Edits to a nanobody against the sialic acid utilization regulator

The target was the sialic acid utilization regulator from Enterobacteriaceae, possibly a single domain of it.

Target sequence: MNCLTRIRQRYPTLAASDKKLADYILSQPDETRHLSSQQLAAEAGVSQSSVVKFAPEAGIQRLSGAEAGP

Starting nanobody, numbered sequentially along the chain: QVQLVESGGGLVQAGGSLRLSCAASGRTRRLAAMGWFRQAPGKEREFVAAILSVDDSTYYADSVKGRFTISRDNAKNTVYLQMNSLKPEDTAVYYCAASLRYNEEPLRESDYDYWGQGTQVTVSS

Predicted structure:
């Protein structure tokens, strides 16, 4: 199960800030894989700590500029 | 912050085809979905078709399945509605819509945040 599928399945139960982040990721799945956690937080309008906490649960590998799973 | 402009409407004979376009401008990188609705005189606006940004999944109203196709360009700024085998019952004002919020099945008006001004489609018998 890829990370986009996991995010889509969990979406109805996400908290508001997680939904904001998910909305961005699901609207820009190809672009998100090239963003740092700081850049993703800025684009989605959430805190960087929210991105860092969300990424492991969503299966996104993002901290060093390495590929993130969409 | 998103503007939607429809084009391609007009008069066509029953059995004919027409292609609608909807150009999105402004802050379009956050669009989670785009879709088409239509409103015939004296009727409620109804869902026609939608396409999701995440994977280009498509949804259609039962009344148009097999006849209408929604698609979009590679830059994802323009969505199209190819309408084939048109019937007089397809006569309506067609509206483009866009959503910033993810919805797996965005079939309702309340799922959409931005709307175009509409383009008239008239199908004569």
């Amino acid at each position: 199960m890829n990370c986009l599928t996991r995010i889509r399945q969990r979406y109805p139960t996400l908290a508001a800030s997680d939904k904001k982040l998910a909305d961005y990721i699901l609207s820009q799945p190809d672009e998100t894989r090239h963003l740092s956690s700081q850049q993703l937080a800025a684009e989605a309008g959430v805190s960087q700590s929210s991105v860092v906490k969300f990424a492991p649960e969503a299966g996104i590998q993002r901290l060093s500029g390495a590929e993130a799973g969409p | 912050q998103v503007q939607l402009v429809e084009s391609g409407g007009g008069l066509v004979q029953a059995g004919g085809s027409l292609r609608l376009s909807c150009a999105a401008s402004g802050r379009t990188r956050r669009l989670a979905a785009m879709g088409w609705f239509r409103q015939a005189p004296g009727k409620e606006r109804e869902f026609v078709a939608a396409i999701l940004s995440v994977d280009d999944s498509t949804y259609y109203a039962d009344s148009v399945k097999g006849r209408f196709t929604i698609s979009r360009d590679n830059a994802k700024n323009t969505v199209y509605l190819q309408m084939n085998s048109l019937k007089p019952e397809d006569t309506a004002v067609y509206y483009c819509a866009a959503s910033l919020r993810y919805n797996e099945e965005p079939l309702r008006e309340s799922d959409y945040d931005y709307w175009g001004q509409g383009t008239q489609v008239t199908v004569s018998s």

All structures and binding changes described here were predicted by a computational model, not measured.

Trial 1. For the S57N variant, the predicted verdict was an impaired binder. S57, in CDR2, had only grazed the target's R8, and asparagine made no steady contact at all. The binder's R29 also lost its backbone hydrogen bond to target S27, so the cost may have come from a small shift of the loops. The starting design remained the parent sequence.

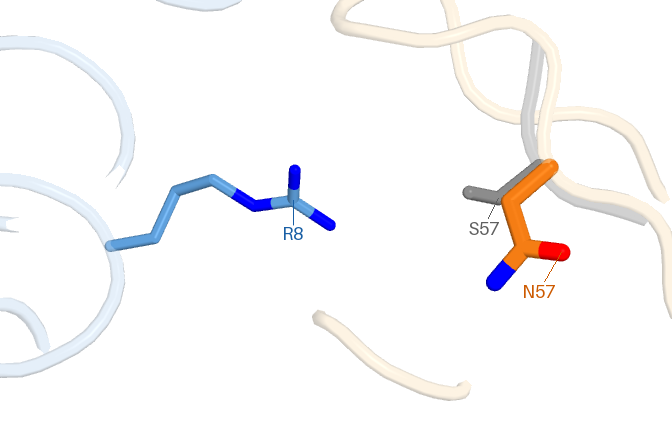
S57N beside target R8, with the old side chain gray, the new one orange and target residues blue, as in all the close-ups. Dashes in these pictures mark polar contacts in a single prediction; the discussion ignores those that don't recur across predictions.

Trial 2. The Y102H edit in CDR3 sharply decreased the predicted affinity. Y102 had lain against target R8, Y11 and L26, hydrogen bonding to R8 and, through its backbone, to D23. With histidine, the model could not place the binder reliably. A smaller, more polar ring probably covered this partly hydrophobic patch poorly, and the edit was dropped.

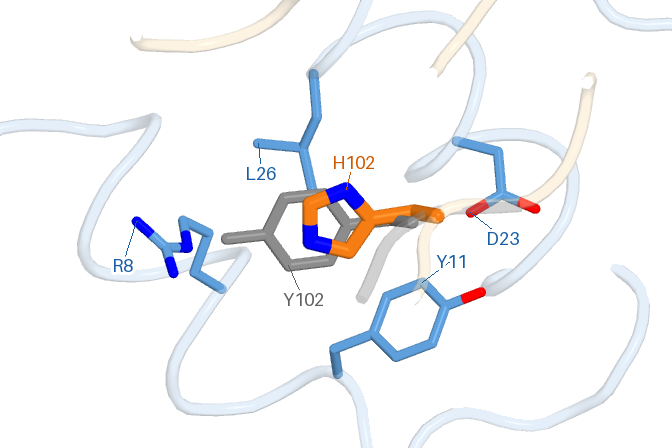
Y102H with target R8, Y11, D23 and L26.

Trial 3. It seemed from the model that the V54T, E104Y variant bound far less strongly than the parent sequence. V54 in CDR2 had rested on target R8 and L26, with a main-chain hydrogen bond to L26, while E104 in CDR3 had formed a salt bridge with R8. The variant had no dependable docking position. Either the hydroxyl in a nonpolar contact or the lost charge could have been responsible, and neither edit was kept.

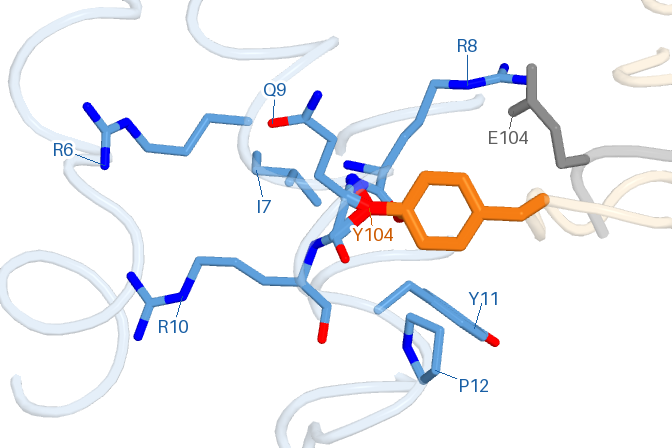
E104Y with the target stretch from R6 to P12.

Trial 4. When Y102F was introduced, the modelled complex was tighter. Phenylalanine gave up the hydrogen bond to target R8 but preserved the ring contacts with R8, Y11 and L26 and the backbone bond to D23. The ring therefore appeared to be what mattered, and the hydroxyl may have cost more to strip of water than its bond repaid. This variant became the parent sequence.

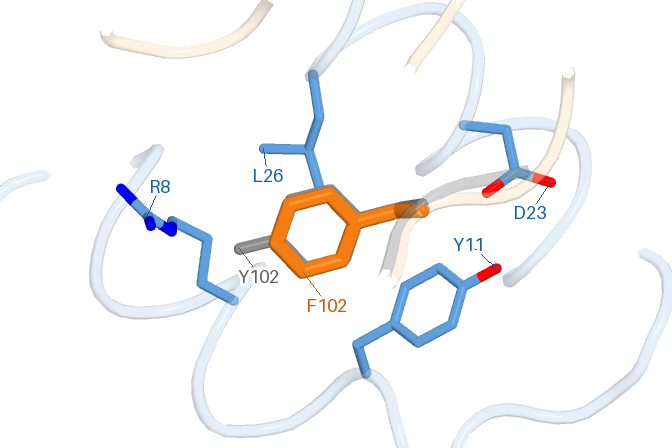
Y102F with target R8, Y11, D23 and L26.

Trial 5. For the E104P variant, the interface was predicted to bind far worse. The salt bridge from E104 to target R8 was no longer possible, and no convincing complex emerged. Proline both removes the charge and constrains the backbone, so the lost ion pair and a distorted CDR3 were each plausible causes. E104 stayed.

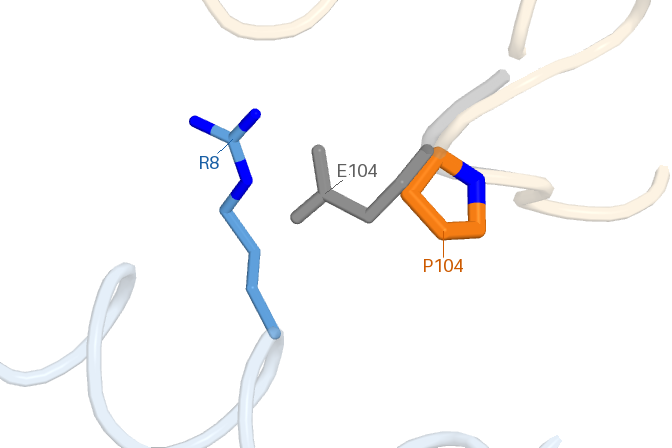
E104P near target R8, with the variant laid onto the earlier design's pose.

Trial 6. The computed verdict on A32Y was a severely impaired binder. A32, in CDR1, had made a backbone hydrogen bond to target S27, which put it close to the target helix. The tyrosine variant could not be docked with any certainty, perhaps because a large, rigid ring did not fit so near that surface. The parent sequence was unchanged.

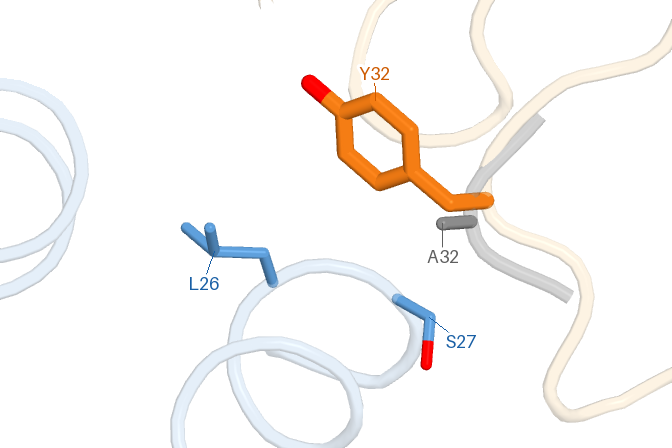
A32Y with target L26 and S27.

Trial 7. Together, R27K and F102L greatly reduced the expected affinity. The binder's R27, in CDR1, had only brushed target E43, whereas F102 had been seated against R8, Y11 and L26. The model found no trustworthy arrangement for the variant. Losing the ring seemed a likelier cause than exchanging one peripheral positive charge for another, though this trial could not separate them. Both edits were discarded.

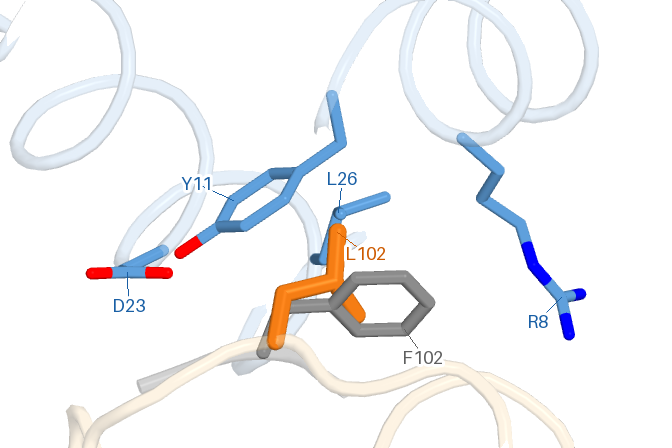
F102L with target R8, Y11, D23 and L26, the variant laid onto the earlier design's pose.

Trial 8. The R30Q, S53N variant appeared in the prediction to bind less strongly than the parent sequence. R30 in CDR1 had made a backbone hydrogen bond to target S27, bonded to the main chain of E43 and A44, and leaned on A44. Glutamine retained the E43 bond and lay against target Y24 instead. In CDR2, S53 had sat snugly on target S27, but asparagine only skimmed L26 and S27, and the neighboring V54 lost its main-chain bond to L26. Both loops seemed to have loosened, so neither edit could be singled out, and neither was retained.

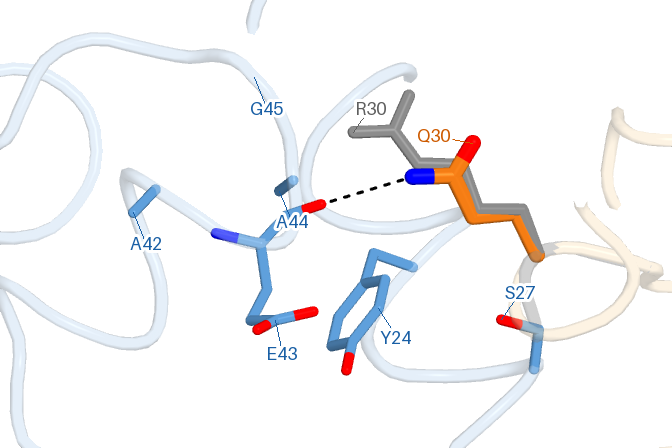
R30Q with target Y24, S27 and A42 through G45.

Trial 9. With V54I, the predicted complex was much weaker. Isoleucine still touched target R8 and L26 and also reached L4, but the main-chain hydrogen bond to L26 disappeared. The extra methyl group may have pushed CDR2 off its seat, although the contacts alone hardly explained so large a loss. Valine stayed.

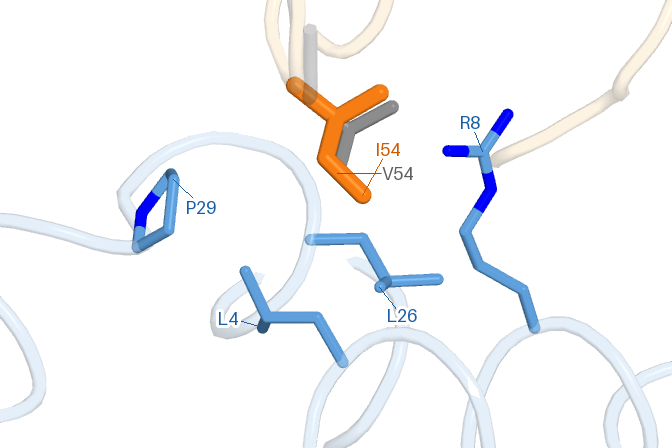
V54I with target L4, R8, L26 and P29.

Trial 10. The A32F interface was computed to bind far worse. Where alanine had allowed a backbone hydrogen bond to target S27, phenylalanine left the binder without a well-defined position. The resemblance to A32Y suggested that the aromatic ring itself was the difficulty, with or without a hydroxyl. The edit was set aside.

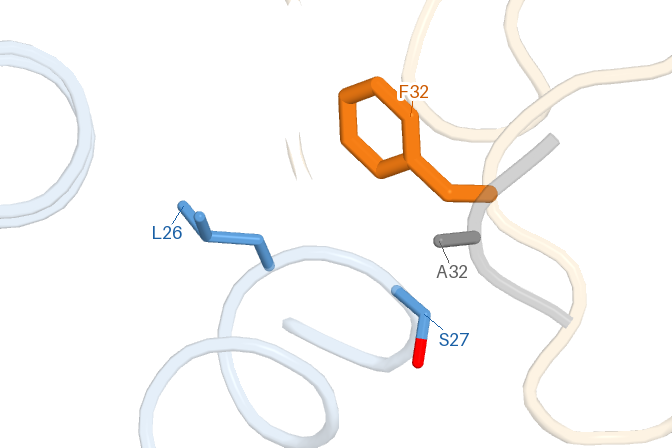
A32F with target L26 and S27.

Trial 11. For S53L, the model's verdict was a badly impaired binder. The small serine had fitted directly against target S27, and the leucine variant gave no reliable complex. Asparagine had also sat poorly here, albeit alongside another edit, so there was probably little room for a larger side chain. S53 was retained.

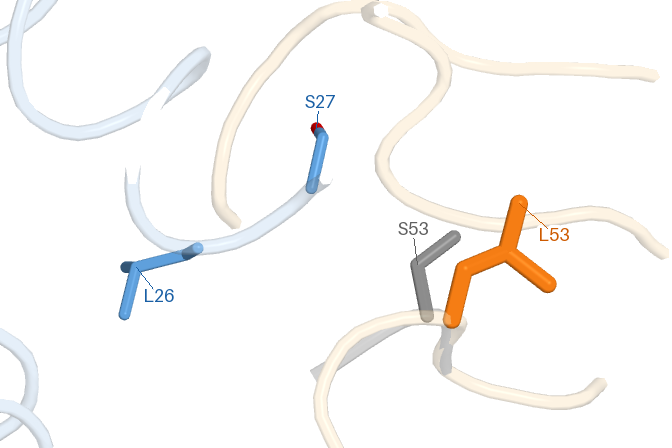
S53L with target L26 and S27, the variant laid onto the earlier design's pose.

Trial 12. The paired edits D55E and R101Q lowered the predicted affinity steeply. D55 in CDR2 had formed a salt bridge with target R8, while R101 in CDR3 had made only glancing contact with Y11 and D23. The variant's placement was uncertain. Glutamate keeps the charge but may have carried it too far out, or R101 may have mattered more than its contacts implied. Neither edit went forward.

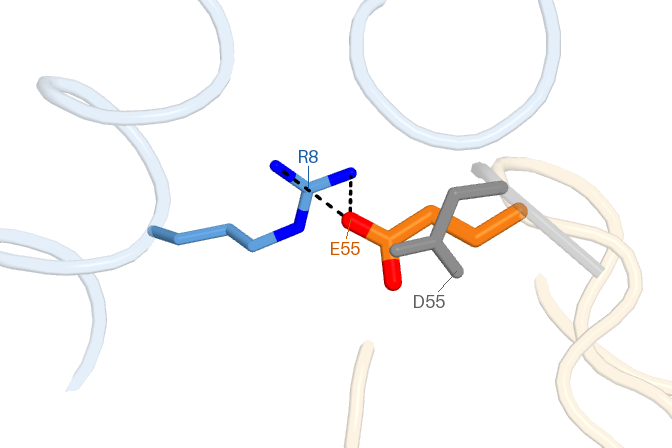
D55E with target R8.

Trial 13. It seemed that the V54M variant, as modelled, bound much less strongly than the parent sequence. Residue 54 left target R8 and L26 for S27 and P29, and its main-chain hydrogen bond moved from L26 to S27. The binder's L31 gained a backbone bond to target Q28, but S53 came off S27, D55 lost its salt bridge to R8, and F102 lost contact with R8 too. The longer side chain apparently shifted the binder away from that arginine, and the edit was dropped.

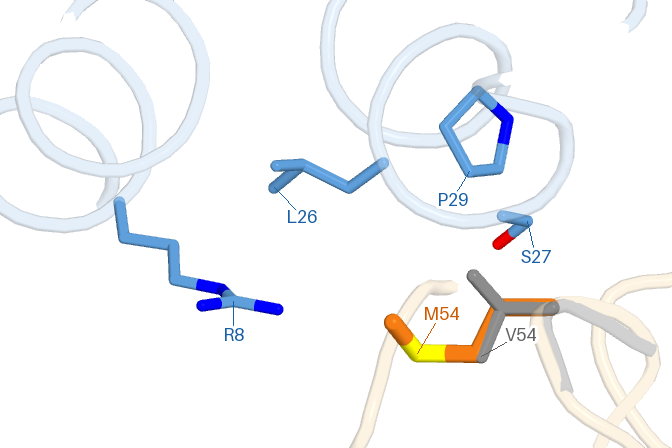
V54M with target R8, L26, S27 and P29, the old binder laid onto the new pose.

Trial 14. When A32L and L100R were introduced, the predicted complex was tighter. In place of alanine's backbone bond to target S27, L32 nestled against D23, L26 and S27, presumably fitting where the rigid rings had not. Residue 100, in CDR3, only grazed target D23 both before and after. The gain came even though S53 lost its contact with S27, and V54 lost both its contact with R8 and its main-chain bond to L26. The new contacts pointed to L32, but the edits were not tested apart. Both entered the parent sequence.

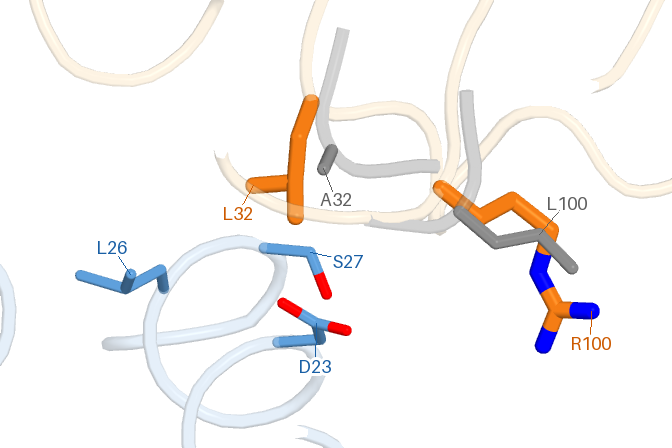
A32L and L100R with target D23, L26 and S27.

Trial 15. For the L32I variant, the modelled interface bound worse. Isoleucine touched the same target residues, D23, L26 and S27, but the binder's V54 lost its contact with L26. Isoleucine branches closer to the backbone than leucine, which may have altered how CDR1 and CDR2 settled together around that target leucine. L32 stayed.

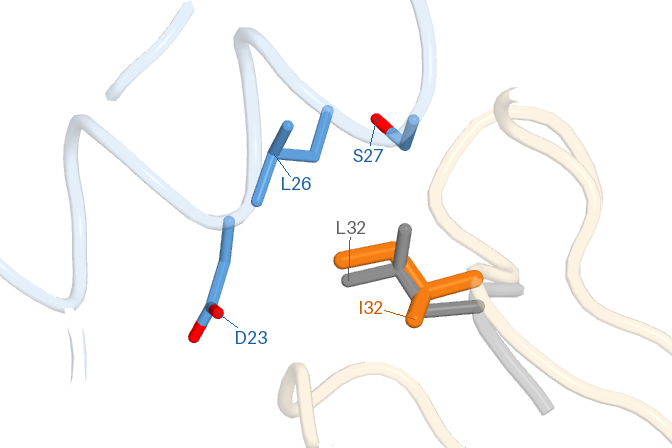
L32I with target D23, L26 and S27.

Trial 16. The predicted verdict on F102L, this time alone, was a greatly impaired binder. F102 had covered target R8, Y11 and L26, with backbone hydrogen bonds to Y11 and D23, and the leucine variant could not be positioned reliably. Hydrophobicity was evidently not enough. Taken with the histidine result, this suggested a need for a broad, flat, mostly nonpolar ring, and F102 was kept.

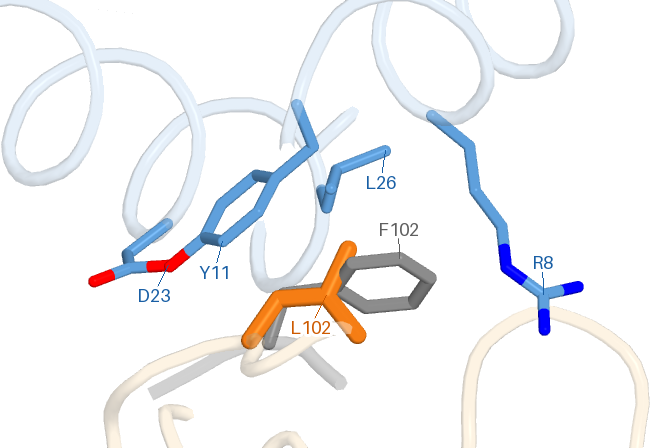
F102L with target R8, Y11, D23 and L26.

Trial 17. The R29Y and F102Y edits together decreased the computed affinity. In CDR1, Y29 reproduced the arginine's contact and backbone hydrogen bond with target Q28. Y102 kept the phenylalanine's contacts and restored the hydrogen bond to target R8, and the binder's V54 touched R8 again. These contacts did not account for the loss. It agreed with the earlier preference for phenylalanine, but removing the charge at 29 could also have contributed. The parent sequence stood.

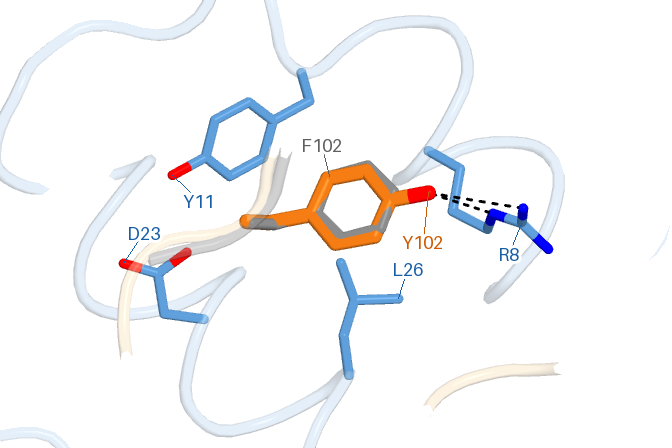
F102Y with target R8, Y11, D23 and L26.

Trial 18. The R100H variant was predicted to bind about as strongly as the parent sequence. Histidine, like arginine, made only marginal contact with target D23. This suggested that a full positive charge was not needed here, and it indirectly supported L32 as the source of the gain in trial 14. With nothing to choose between them, R100 remained.

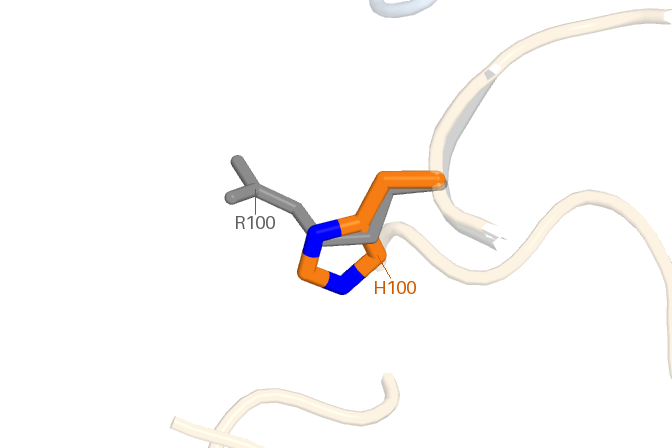
R100H, with no target residue close enough to be drawn.

Trial 19. With L32I and D55L, the expected complex was far weaker. L32 had fitted against target D23, L26 and S27, and D55 had paired with R8, but the variant had no credible docked position. L32I alone had caused a smaller loss, so replacing the carboxylate beside R8 with a hydrocarbon probably added substantially to the damage. Neither edit was kept.

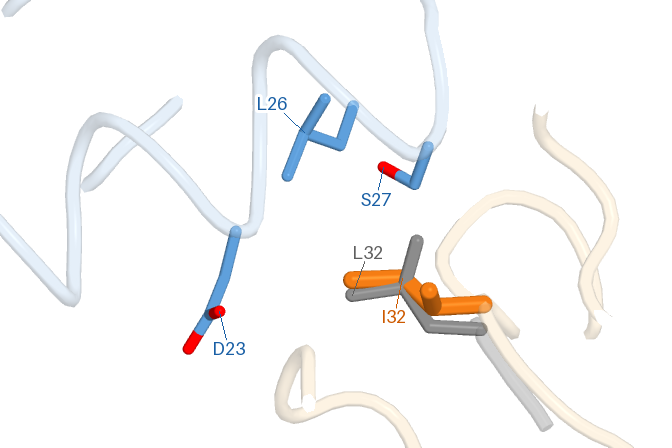
L32I with target D23, L26 and S27.

The best design overall came from trial 14 and carried A32L, L100R and Y102F. It was predicted to bind far better than the starting nanobody, with a confidently modelled interface.

Final sequence: QVQLVESGGGLVQAGGSLRLSCAASGRTRRLLAMGWFRQAPGKEREFVAAILSVDDSTYYADSVKGRFTISRDNAKNTVYLQMNSLKPEDTAVYYCAASRRFNEEPLRESDYDYWGQGTQVTVSS

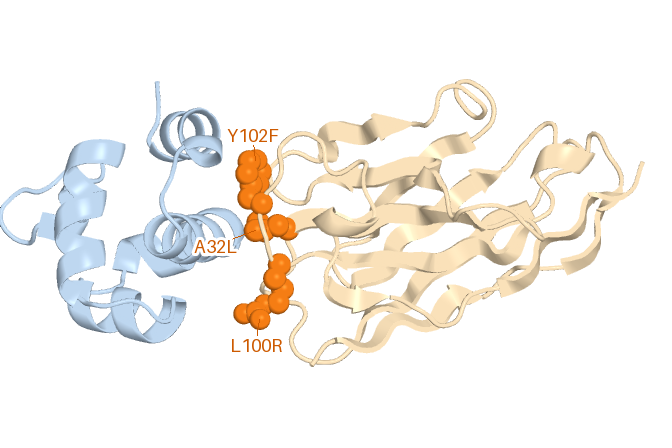
The whole final complex, with the target pale blue, the binder pale orange and the side chains that differ from the start as orange spheres.

The predictions favored a binder that gripped the target's helical surface around R8 and L26. At binder position 102 they preferred phenylalanine, spread across target R8, Y11 and L26, with tyrosine behind it and histidine and leucine far behind. At 32 they favored leucine against target D23, L26 and S27, ahead of isoleucine, while aromatic rings fared very badly. Valine at 54 completed the cover of target L26, and the longer isoleucine and methionine were costly even when they found new contacts.

Target R8 was best met by the acidic side chains of binder D55 and E104. Every variant that altered either was predicted to bind far worse, although second edits or the backbone effects of proline clouded the cause. At the CDR1 edge, R29 lay on target Q28, and R30 lay on Y24 and bonded to the E43 backbone. Both arginines were changed only in paired edits, so their individual worth remained uncertain. Position 100 accepted arginine or histidine about equally.

The predictions thus favored close-fitting nonpolar side chains around target L26, acids beside R8, and small serines at binder positions 53 and 57. The edits to avoid were those that put a ring at 32, added bulk at 53 or 54, took the six-membered ring from 102, or disturbed the salt bridges to R8.